An exposed tryptophan, a short stretch of strand and a scatter of charged side chains, mostly acidic, pose a mixed chemical problem: a binder must cover nonpolar surface while accommodating charges that are otherwise content in water. This site belongs to a glutaredoxin family protein from Mycobacteriales, and the binder is a nanobody.

Target sequence: MFPFRTSRSRKAPQAHASPGSSPDQPSGGHAVTLLTRASCGSCARVLEQIRPVVDGAGATLEVVDVESPSAFPGAAAEFGDRVPVVLVDGAEFACWEVDNEDLAAALGAAK

Starting nanobody: QVQLVESGGGLVQAGGSLRLSCTASGRTLSTFNVAWFRQAPGKEREFLATVSPRRGRTYYMDSVKGRFTISRDKGKNTVYLQMDSLKPEDTAVYYCTAVRLGPRVEQYWGQGTQVTVSS

Predicted complex (target, then binder):
């Protein structure tokens, strides 16, 4: 049985940058992180959905597998039920699905 | 604070339909991502479907796509899961969850409603 949880607010943890981030991506703009896991059926779809918006905004995009040894401690416990999770500048922007128009607006705003 | 209450579960024959409801009290669900999960005995909790807060965009896992529909009810502060073409493997406790994103993430869960599909 899934236990009830009382109201609890929690700041999203900062994601680590992937070592494989593209060197051609502009610096100085927003940083987008997509949190994933191997068992996530929709994570690849969301990655392909957001890539053109992130690239078009000149933001960086990194993909972090929350179960990878290189992920920050506790990532799978915190985010595993909500993947795919999109972070913008370390703050949780969306989970499970992403609205590309909302993402574009967020990436167009000043940091 | 938000309390979520699921209802509409029950016993149904294979091929039948049920509509589950997730009603919130305390605050409007309009600013929350809402999702349905289920958990069968001896299995991990399984994500099924979600509806976004602003534009109402929906996503479904392949196992339920085309059979289940998530929707919001204007004015009733309720999210539904319409389940058609039910199969015995859909037997589980169904949970709704609501997440509001921002500087602090808020997440709430309902107590669950049992769905049993007989063959």
């Amino acid at each position: 049985m899934f236990p009830f949880r009382t109201s609890r607010s929690r700041k999203a943890p900062q994601a680590h940058a992937s070592p494989g981030s593209s060197p051609d991506q502009p610096s100085g703009g927003h940083a987008v992180t997509l949190l994933t896991r191997a068992s996530c059926g929709s994570c690849a779809r969301v990655l392909e959905q957001i890539r053109p918006v992130v690239d078009g905004a000149g933001a960086t995009l990194e993909v972090v597998d929350v179960e990878s040894p290189s992920a920050f401690p506790g990532a799978a416990a915190e985010f595993g039920d909500r993947v795919p999770v999109v972070l913008v500048d370390g703050a949780e922007f969306a989970c499970w699905e992403v609205d590309n128009e909302d993402l574009a607006a967020a990436l167009g705003a000043a940091k | 604070q938000v309390q979520l209450v699921e209802s509409g579960g029950g016993l149904v024959q294979a091929g039948g339909s049920l509509r589950l409801s997730c009603t919130a009290s305390g605050r409007t669900l309009s600013t929350f991502n809402v999702a349905w999960f289920r958990q069968a005995p001896g299995k991990e909790r399984e994500f099924l479907a979600t509806v976004s807060p602003r534009r109402g965009r929906t996503y479904y896992m392949d196992s339920v796509k085309g059979r289940f529909t998530i929707s919001r009810d204007k004015g009733k502060n309720t999210v539904y899961l319409q389940m058609d073409s039910l199969k015995p493997e859909d037997t589980a406790v169904y949970y709704c969850t609501a997440v509001r994103l921002g500087p602090r993430v808020e997440q709430y869960w309902g107590q669950g409603t049992q769905v049993t599909v007989s063959s």

Numbering runs sequentially along each chain and follows no antibody scheme. All structures and binding effects here come from computation, not measurement.

At the start, binder N33, A35, F37, F47, T50, T97 and V99 surround target W96. In CDR2, R55 and R57 pair with target aspartates, while CDR3 lies along target residues 92 to 95. This design is the first running best.

## Mutant 1: Y59H

Binder Y59, in CDR2, rests against target R45 and E97. If the binder is given Y59H, it is predicted to bind the target better. The histidine keeps the R45 contact and adds a hydrogen bond to it, which may explain why the smaller polar ring suits this spot. Y59H is carried forward.

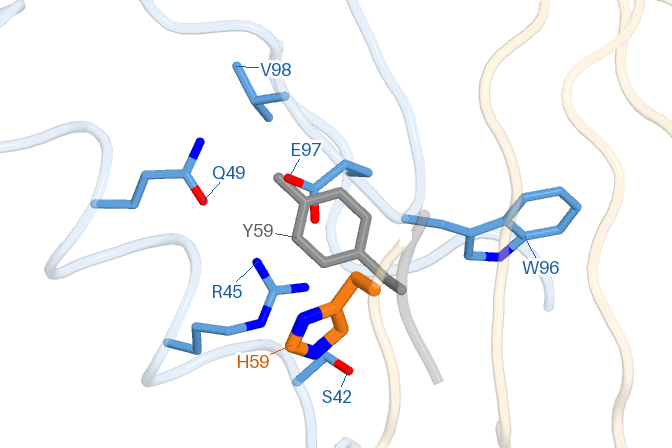
Y59H near target R45 and E97, with the old side chain gray, the new one orange and target residues blue. These views use one predicted model apiece and draw its polar contacts as dashes; a bond that most other predictions lack is treated as absent in the text.

## Mutant 2: R55K

Binder R55, in CDR2, forms salt bridges with target D99 and D102. The binder bearing R55K performs like the running best in the prediction. Lysine bridges to both aspartates and to target E101, so in this setting one positive charge apparently stands in for the other. R55 stays.

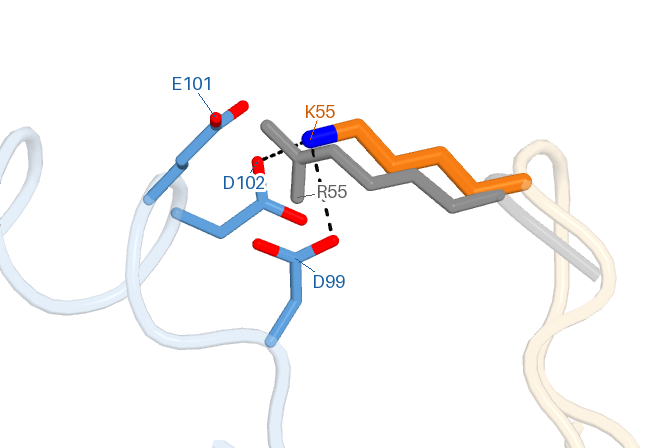
R55K beside target D99, E101 and D102.

## Mutant 3: T50I

Binder T50, in CDR2, lies against target W96. With T50I, the modelled binder holds the target far less firmly. No reliable arrangement of the complex emerges, so there are no new contacts to read. The larger isoleucine may crowd the tryptophan, and T50 stays.

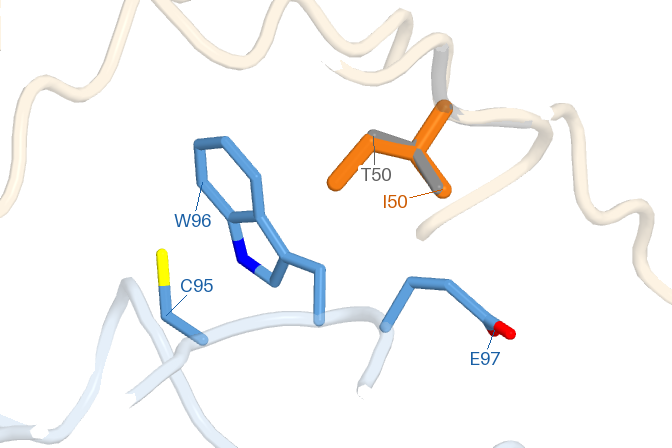
T50I beside target C95, W96 and E97.

## Mutant 4: L101F

Binder L101, in CDR3, touches target E92 and A94. For the L101F variant, computed binding is on par with that of the running best. The ring spans target E92 through C95, and binder R55 picks up target E101, but the broader contact brings no evident benefit. Leucine is retained.

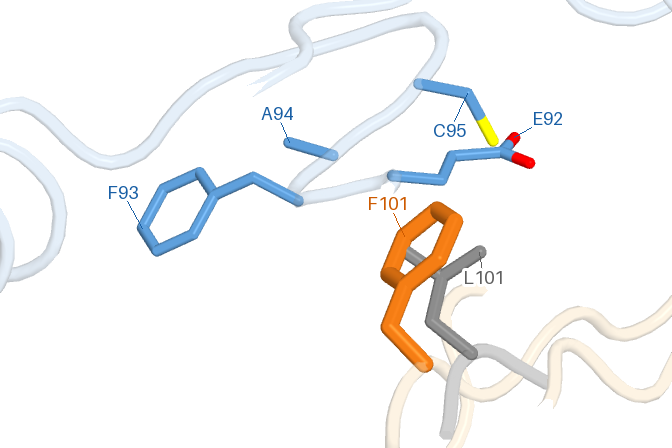
L101F along target E92, F93, A94 and C95.

## Mutant 5: H59Y/T97W

Binder H59 hydrogen-bonds to target R45, and T97, in CDR3, touches target W96. The binder bearing H59Y/T97W is predicted to engage the target far less tightly than the running best does. It finds no dependable placement and is dropped. Restoring tyrosine undoes an earlier gain, and a tryptophan at 97 may take space that target W96 needs, though it is not tested alone.

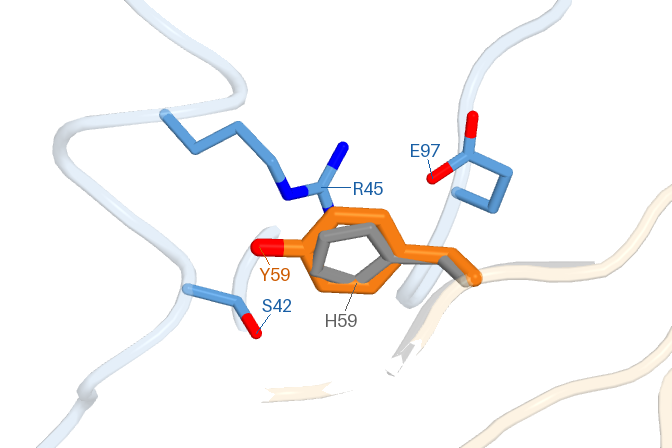
H59Y, one substitution of the pair, near target S42, R45 and E97.

## Mutant 6: T31D/N33Q

In CDR1, T31 has no lasting contact with the target, while N33 touches target W96. Were the binder to take on T31D/N33Q, the expected result would be an improvement in binding. D31 still has no steady partner, and Q33 still meets the tryptophan. The longer amide may fit better, but the contacts do not explain the gain or say which substitution supplies it. Both are carried forward.

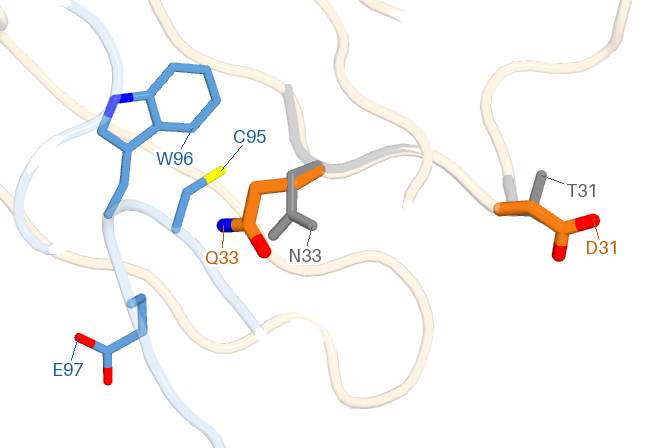
T31D/N33Q with target C95, W96 and E97.

## Mutant 7: A35I

Binder A35, in CDR1, is the smallest of the residues around target W96. If the binder is given A35I, it is predicted to bind the target far worse. The complex cannot be placed with confidence. Probably a methyl group fits here and a branched side chain does not, so A35 stays.

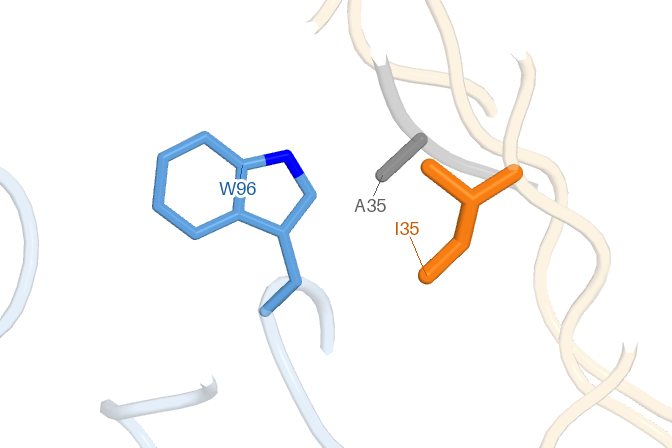
A35I beside target W96.

## Mutant 8: R54M/V105A

Binder R54, in CDR2, has no steady partner, and V105, in CDR3, only grazes target R82 and E92. The binder bearing R54M/V105A is predicted to outperform the running best. M54 brushes target D102, and A105 settles against target E92.

Binder G102 now makes a backbone-to-backbone hydrogen bond with target E92, P103 meets target A91, and Q33 reaches target C95, although Q107 stops packing against target R82. A smaller residue at 105 may let CDR3 approach the strand, but neither substitution is tested alone. Both are carried forward.

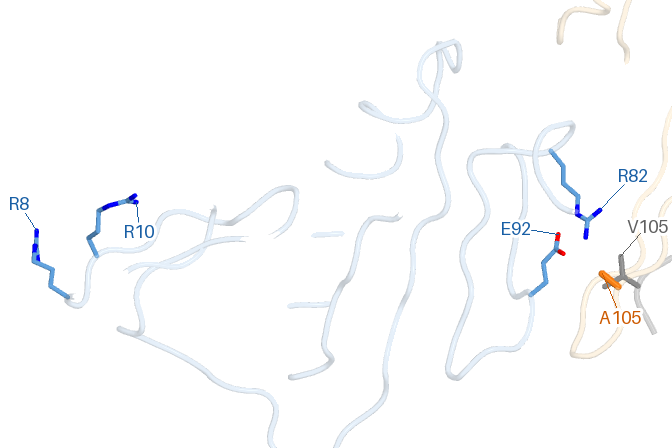
V105A with target R8, R10, R82 and E92.

## Mutant 9: Q107D

Binder Q107, in CDR3, hydrogen-bonds to target R82. With Q107D, the modelled binder holds the target less firmly. The aspartate pairs with target R8 and R10 instead, and the binder shifts, bringing M61 to target G41 and Y108 to target S7. The new salt bridges seem not to compensate for leaving the earlier position. Q107 stays.

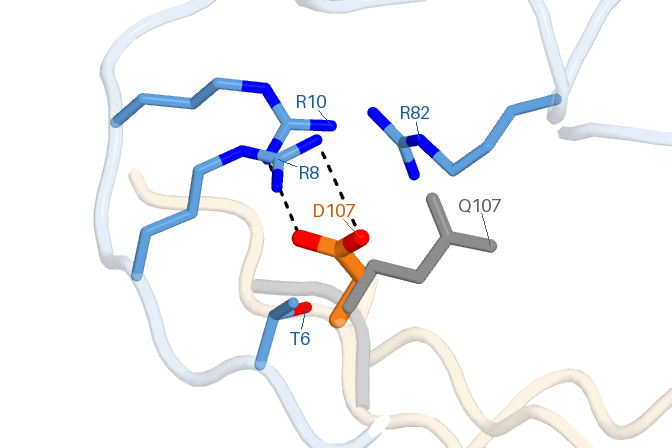
Q107D with target R8, R10 and R82.

## Mutant 10: Q33D

Binder Q33 lies against target C95 and W96. For the Q33D variant, computed binding is weaker than that of the running best. Aspartate still touches W96 but puts a negative charge near target E97, a likely source of repulsion. Despite new contacts elsewhere, CDR3 loses target A91, F93 and the backbone bond to E92. Q33 stays.

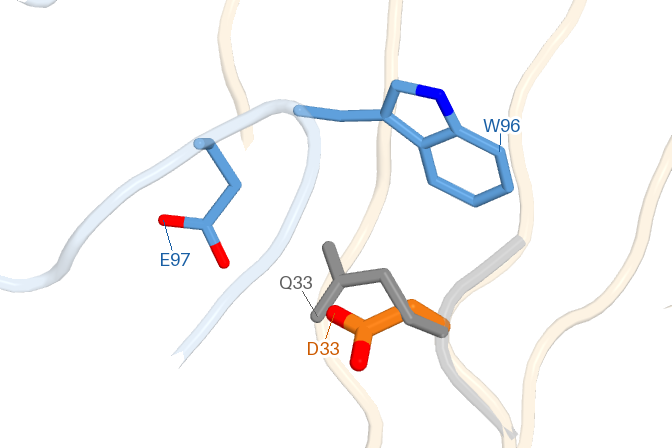
Q33D beside target W96 and E97.

## Mutant 11: G102Q/Q107D

Binder G102 bonds to the backbone of target E92, and Q107 to target R82. The binder bearing G102Q/Q107D is expected to engage the target less tightly than the running best does. Q102 only skims E92, and the binder moves, pairing D107 with target R10 and its own R45 with target D81. Q107D is unfavorable alone, so the part played by G102Q is unclear. Neither is kept.

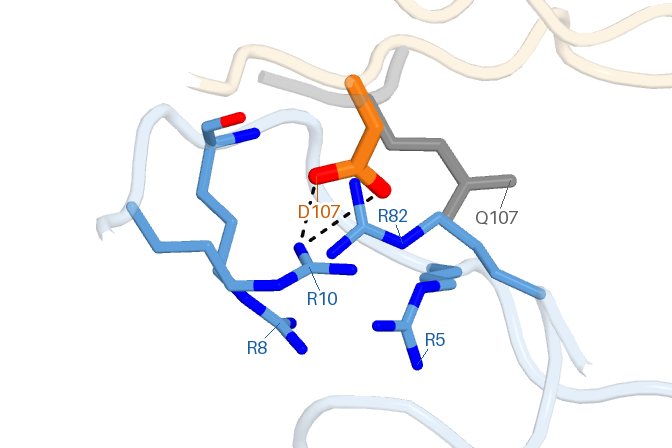
Q107D, one substitution of the pair, with target R5, R8, R10 and R82.

## Mutant 12: V99M/G102H

In CDR3, V99 contacts target R82, C95 and W96, while G102 holds the backbone of target E92. Were the binder to take on V99M/G102H, the predicted result would be a large loss of binding. No trustworthy complex emerges. Added bulk could disturb the tryptophan pocket, the strand contact or both, and the pair is dropped.

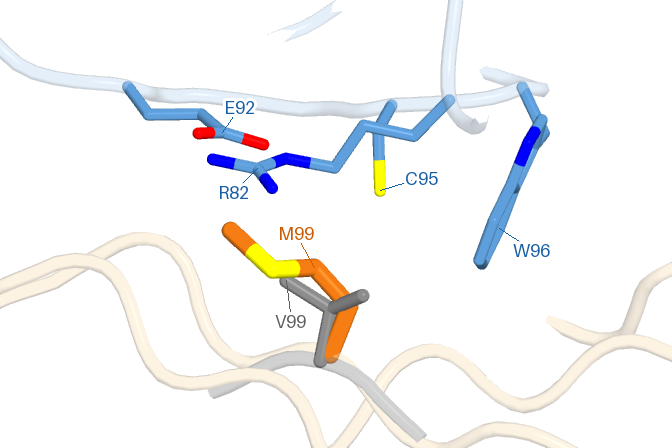
V99M among target R82, E92, C95 and W96.

## Mutant 13: R55K

In the running best, R55 now touches target D99 and forms salt bridges with target E101 and D102. If this binder is given R55K, it is predicted to bind the target better. Lysine lies against D102 and pairs with it, a narrower set of contacts that does not itself explain the gain. The same substitution is neutral in mutant 2, so its value appears to depend on the intervening changes, perhaps the neighboring M54. R55K is carried forward.

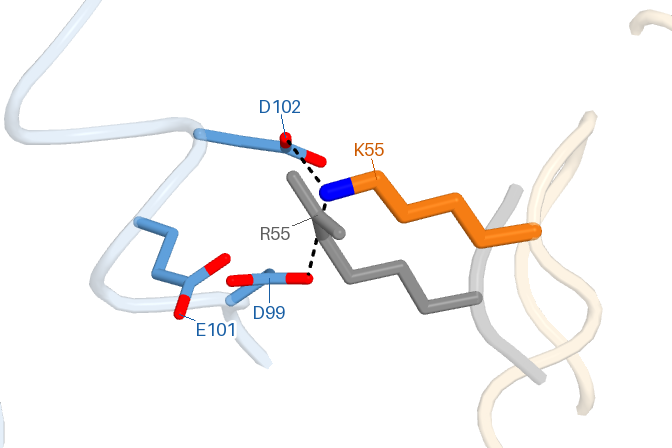
R55K with target D99, E101 and D102.

## Mutant 14: Q33Y/P103R

Binder Q33 touches target C95 and W96 and now hydrogen-bonds to target E97; P103, in CDR3, rests on target A91. The binder bearing Q33Y/P103R is predicted to underperform the running best by a wide margin. Tyrosine reaches target A94 but lacks the E97 bond, R103 finds no steady partner, and G102 and A105 release target E92. Either substitution could be responsible, and neither is kept.

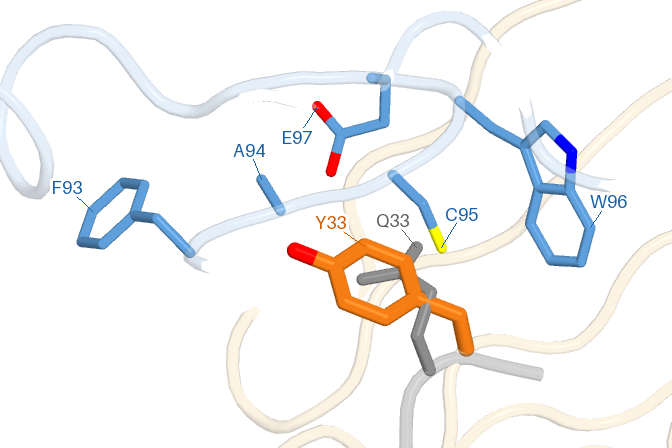
Q33Y near target A94, C95, W96 and E97.

## Mutant 15: V34A/A105T

Binder V34, in CDR1, scarcely reaches target W96, while A105 sits against target E92. With V34A/A105T, the modelled binder holds the target less firmly. A34 makes no lasting contact, and T105 touches target R82 and hydrogen-bonds to E92. However, the G102 backbone bond and contacts with target F93 and C95 are lost. Threonine, branched like the original valine, may hold the loop away, though V34A could also contribute. Both are dropped.

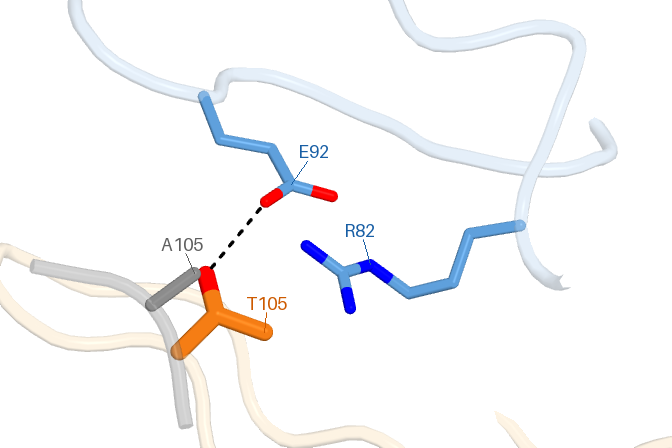
A105T with target R82 and E92.

## Mutant 16: L101I/A105K

Binder L101 covers target E92, F93 and A94, and A105 also touches E92. For the L101I/A105K variant, computed binding is far weaker than that of the running best. Isoleucine keeps the same partners, while lysine pairs with target E78. The G102 backbone bond and the P103 contact disappear, suggesting that one or both substitutions unseat the loop. Neither is kept.

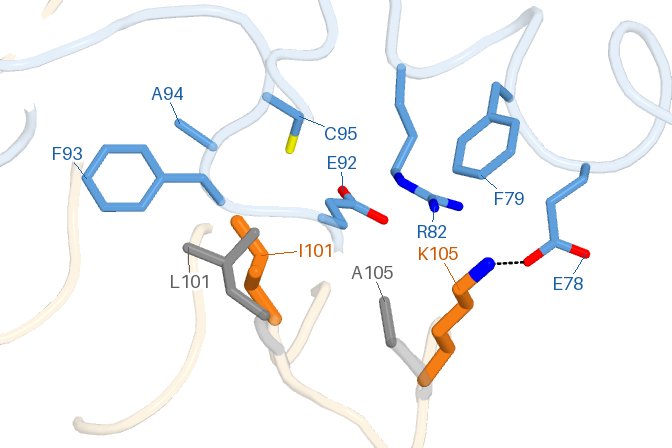
L101I/A105K with target E78, E92, F93 and A94.

## Mutant 17: Q33W/K55R

Binder Q33 contacts target C95, W96 and E97, and K55 pairs with target D102. The binder bearing Q33W/K55R is predicted to engage the target much less tightly than the running best does. No convincing placement is found. Arginine reverses an earlier gain, and an indole at 33 may be too large beside target W96. The pair is dropped.

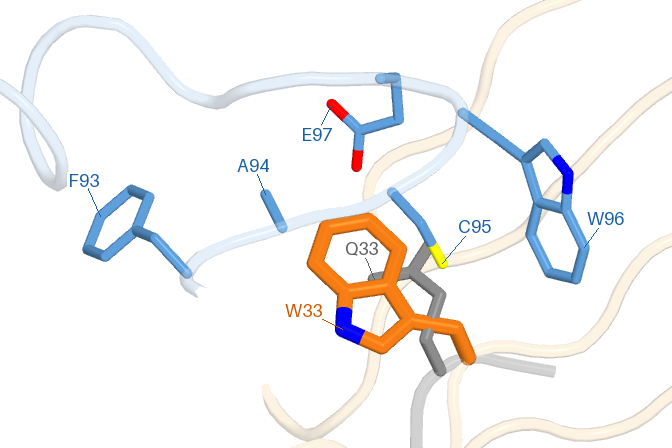
Q33W near target C95, W96 and E97.

## Mutant 18: V99I/L101V

Binder V99 touches target R82, C95 and W96, and L101 lies along target E92 to A94. Were the binder to take on V99I/L101V, the expected result would be a large loss of binding. I99 keeps its partners, but V101 reaches only E92, and the binder shifts, losing contacts made by Q33, P103 and A105. Even conservative changes in shape seem to matter here, though the two effects cannot be separated. Neither is kept.

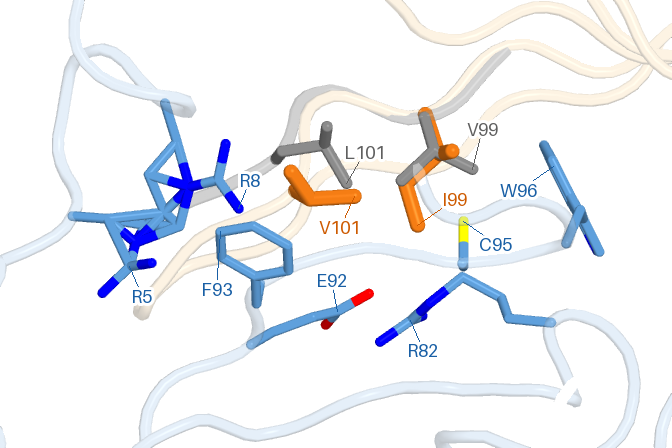
V99I/L101V with target R82, E92, F93, C95 and W96.

## Mutant 19: G102L

Binder G102 makes its backbone hydrogen bond with target E92. If the binder is given G102L, it is predicted to bind the target far worse. Leucine finds no steady contact, and P103 and A105 also leave the strand. Glycine probably permits a close approach or a backbone shape that a side chain hinders, so G102 stays.

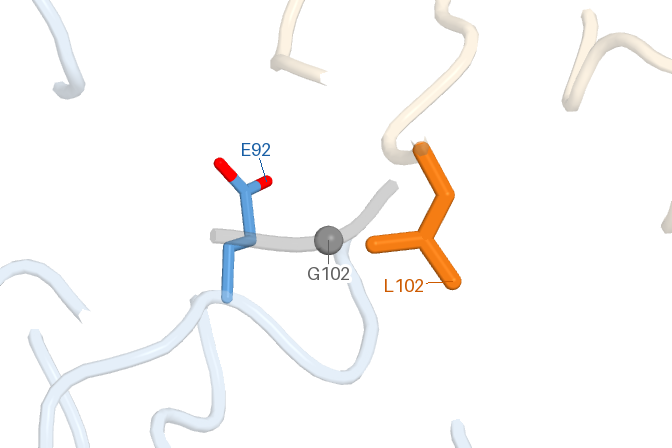
G102L near target E92.

## What the predictions favor

The overall best is mutant 13, carrying T31D/N33Q/R54M/R55K/Y59H/V105A. It is predicted to bind far better than the start, with moderate confidence in its modelled interface.

Final nanobody: QVQLVESGGGLVQAGGSLRLSCTASGRTLSDFQVAWFRQAPGKEREFLATVSPMKGRTHYMDSVKGRFTISRDKGKNTVYLQMDSLKPEDTAVYYCTAVRLGPRAEQYWGQGTQVTVSS

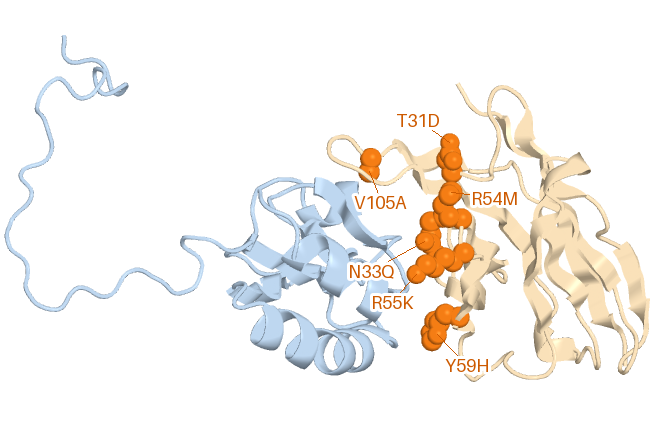
The final complex, with the target pale blue, the binder pale orange and side chains that differ from the start as orange spheres.

The predictions favor a close-fitting pocket for target W96, built from binder F37 and F47, the compact A35, T50, T97 and V99, and a neutral amide at 33 that can bond to target E97. Along the target strand, they favor leucine at binder 101 (phenylalanine does as well where tried), glycine at 102 for the backbone bond, proline at 103 and a small residue at 105. The evidence for positions 97, 99, 103 and 105 comes only from paired substitutions.

At the polar rim, the favored design sets binder K55 and R57 against target D102 and D99, with H59 and Q107 hydrogen-bonding to target R45 and R82. The predictions argue against extra bulk around the tryptophan, aspartate at binder 33 or 107, and new salt bridges or hydrogen bonds that come at the cost of seating CDR3 on the strand.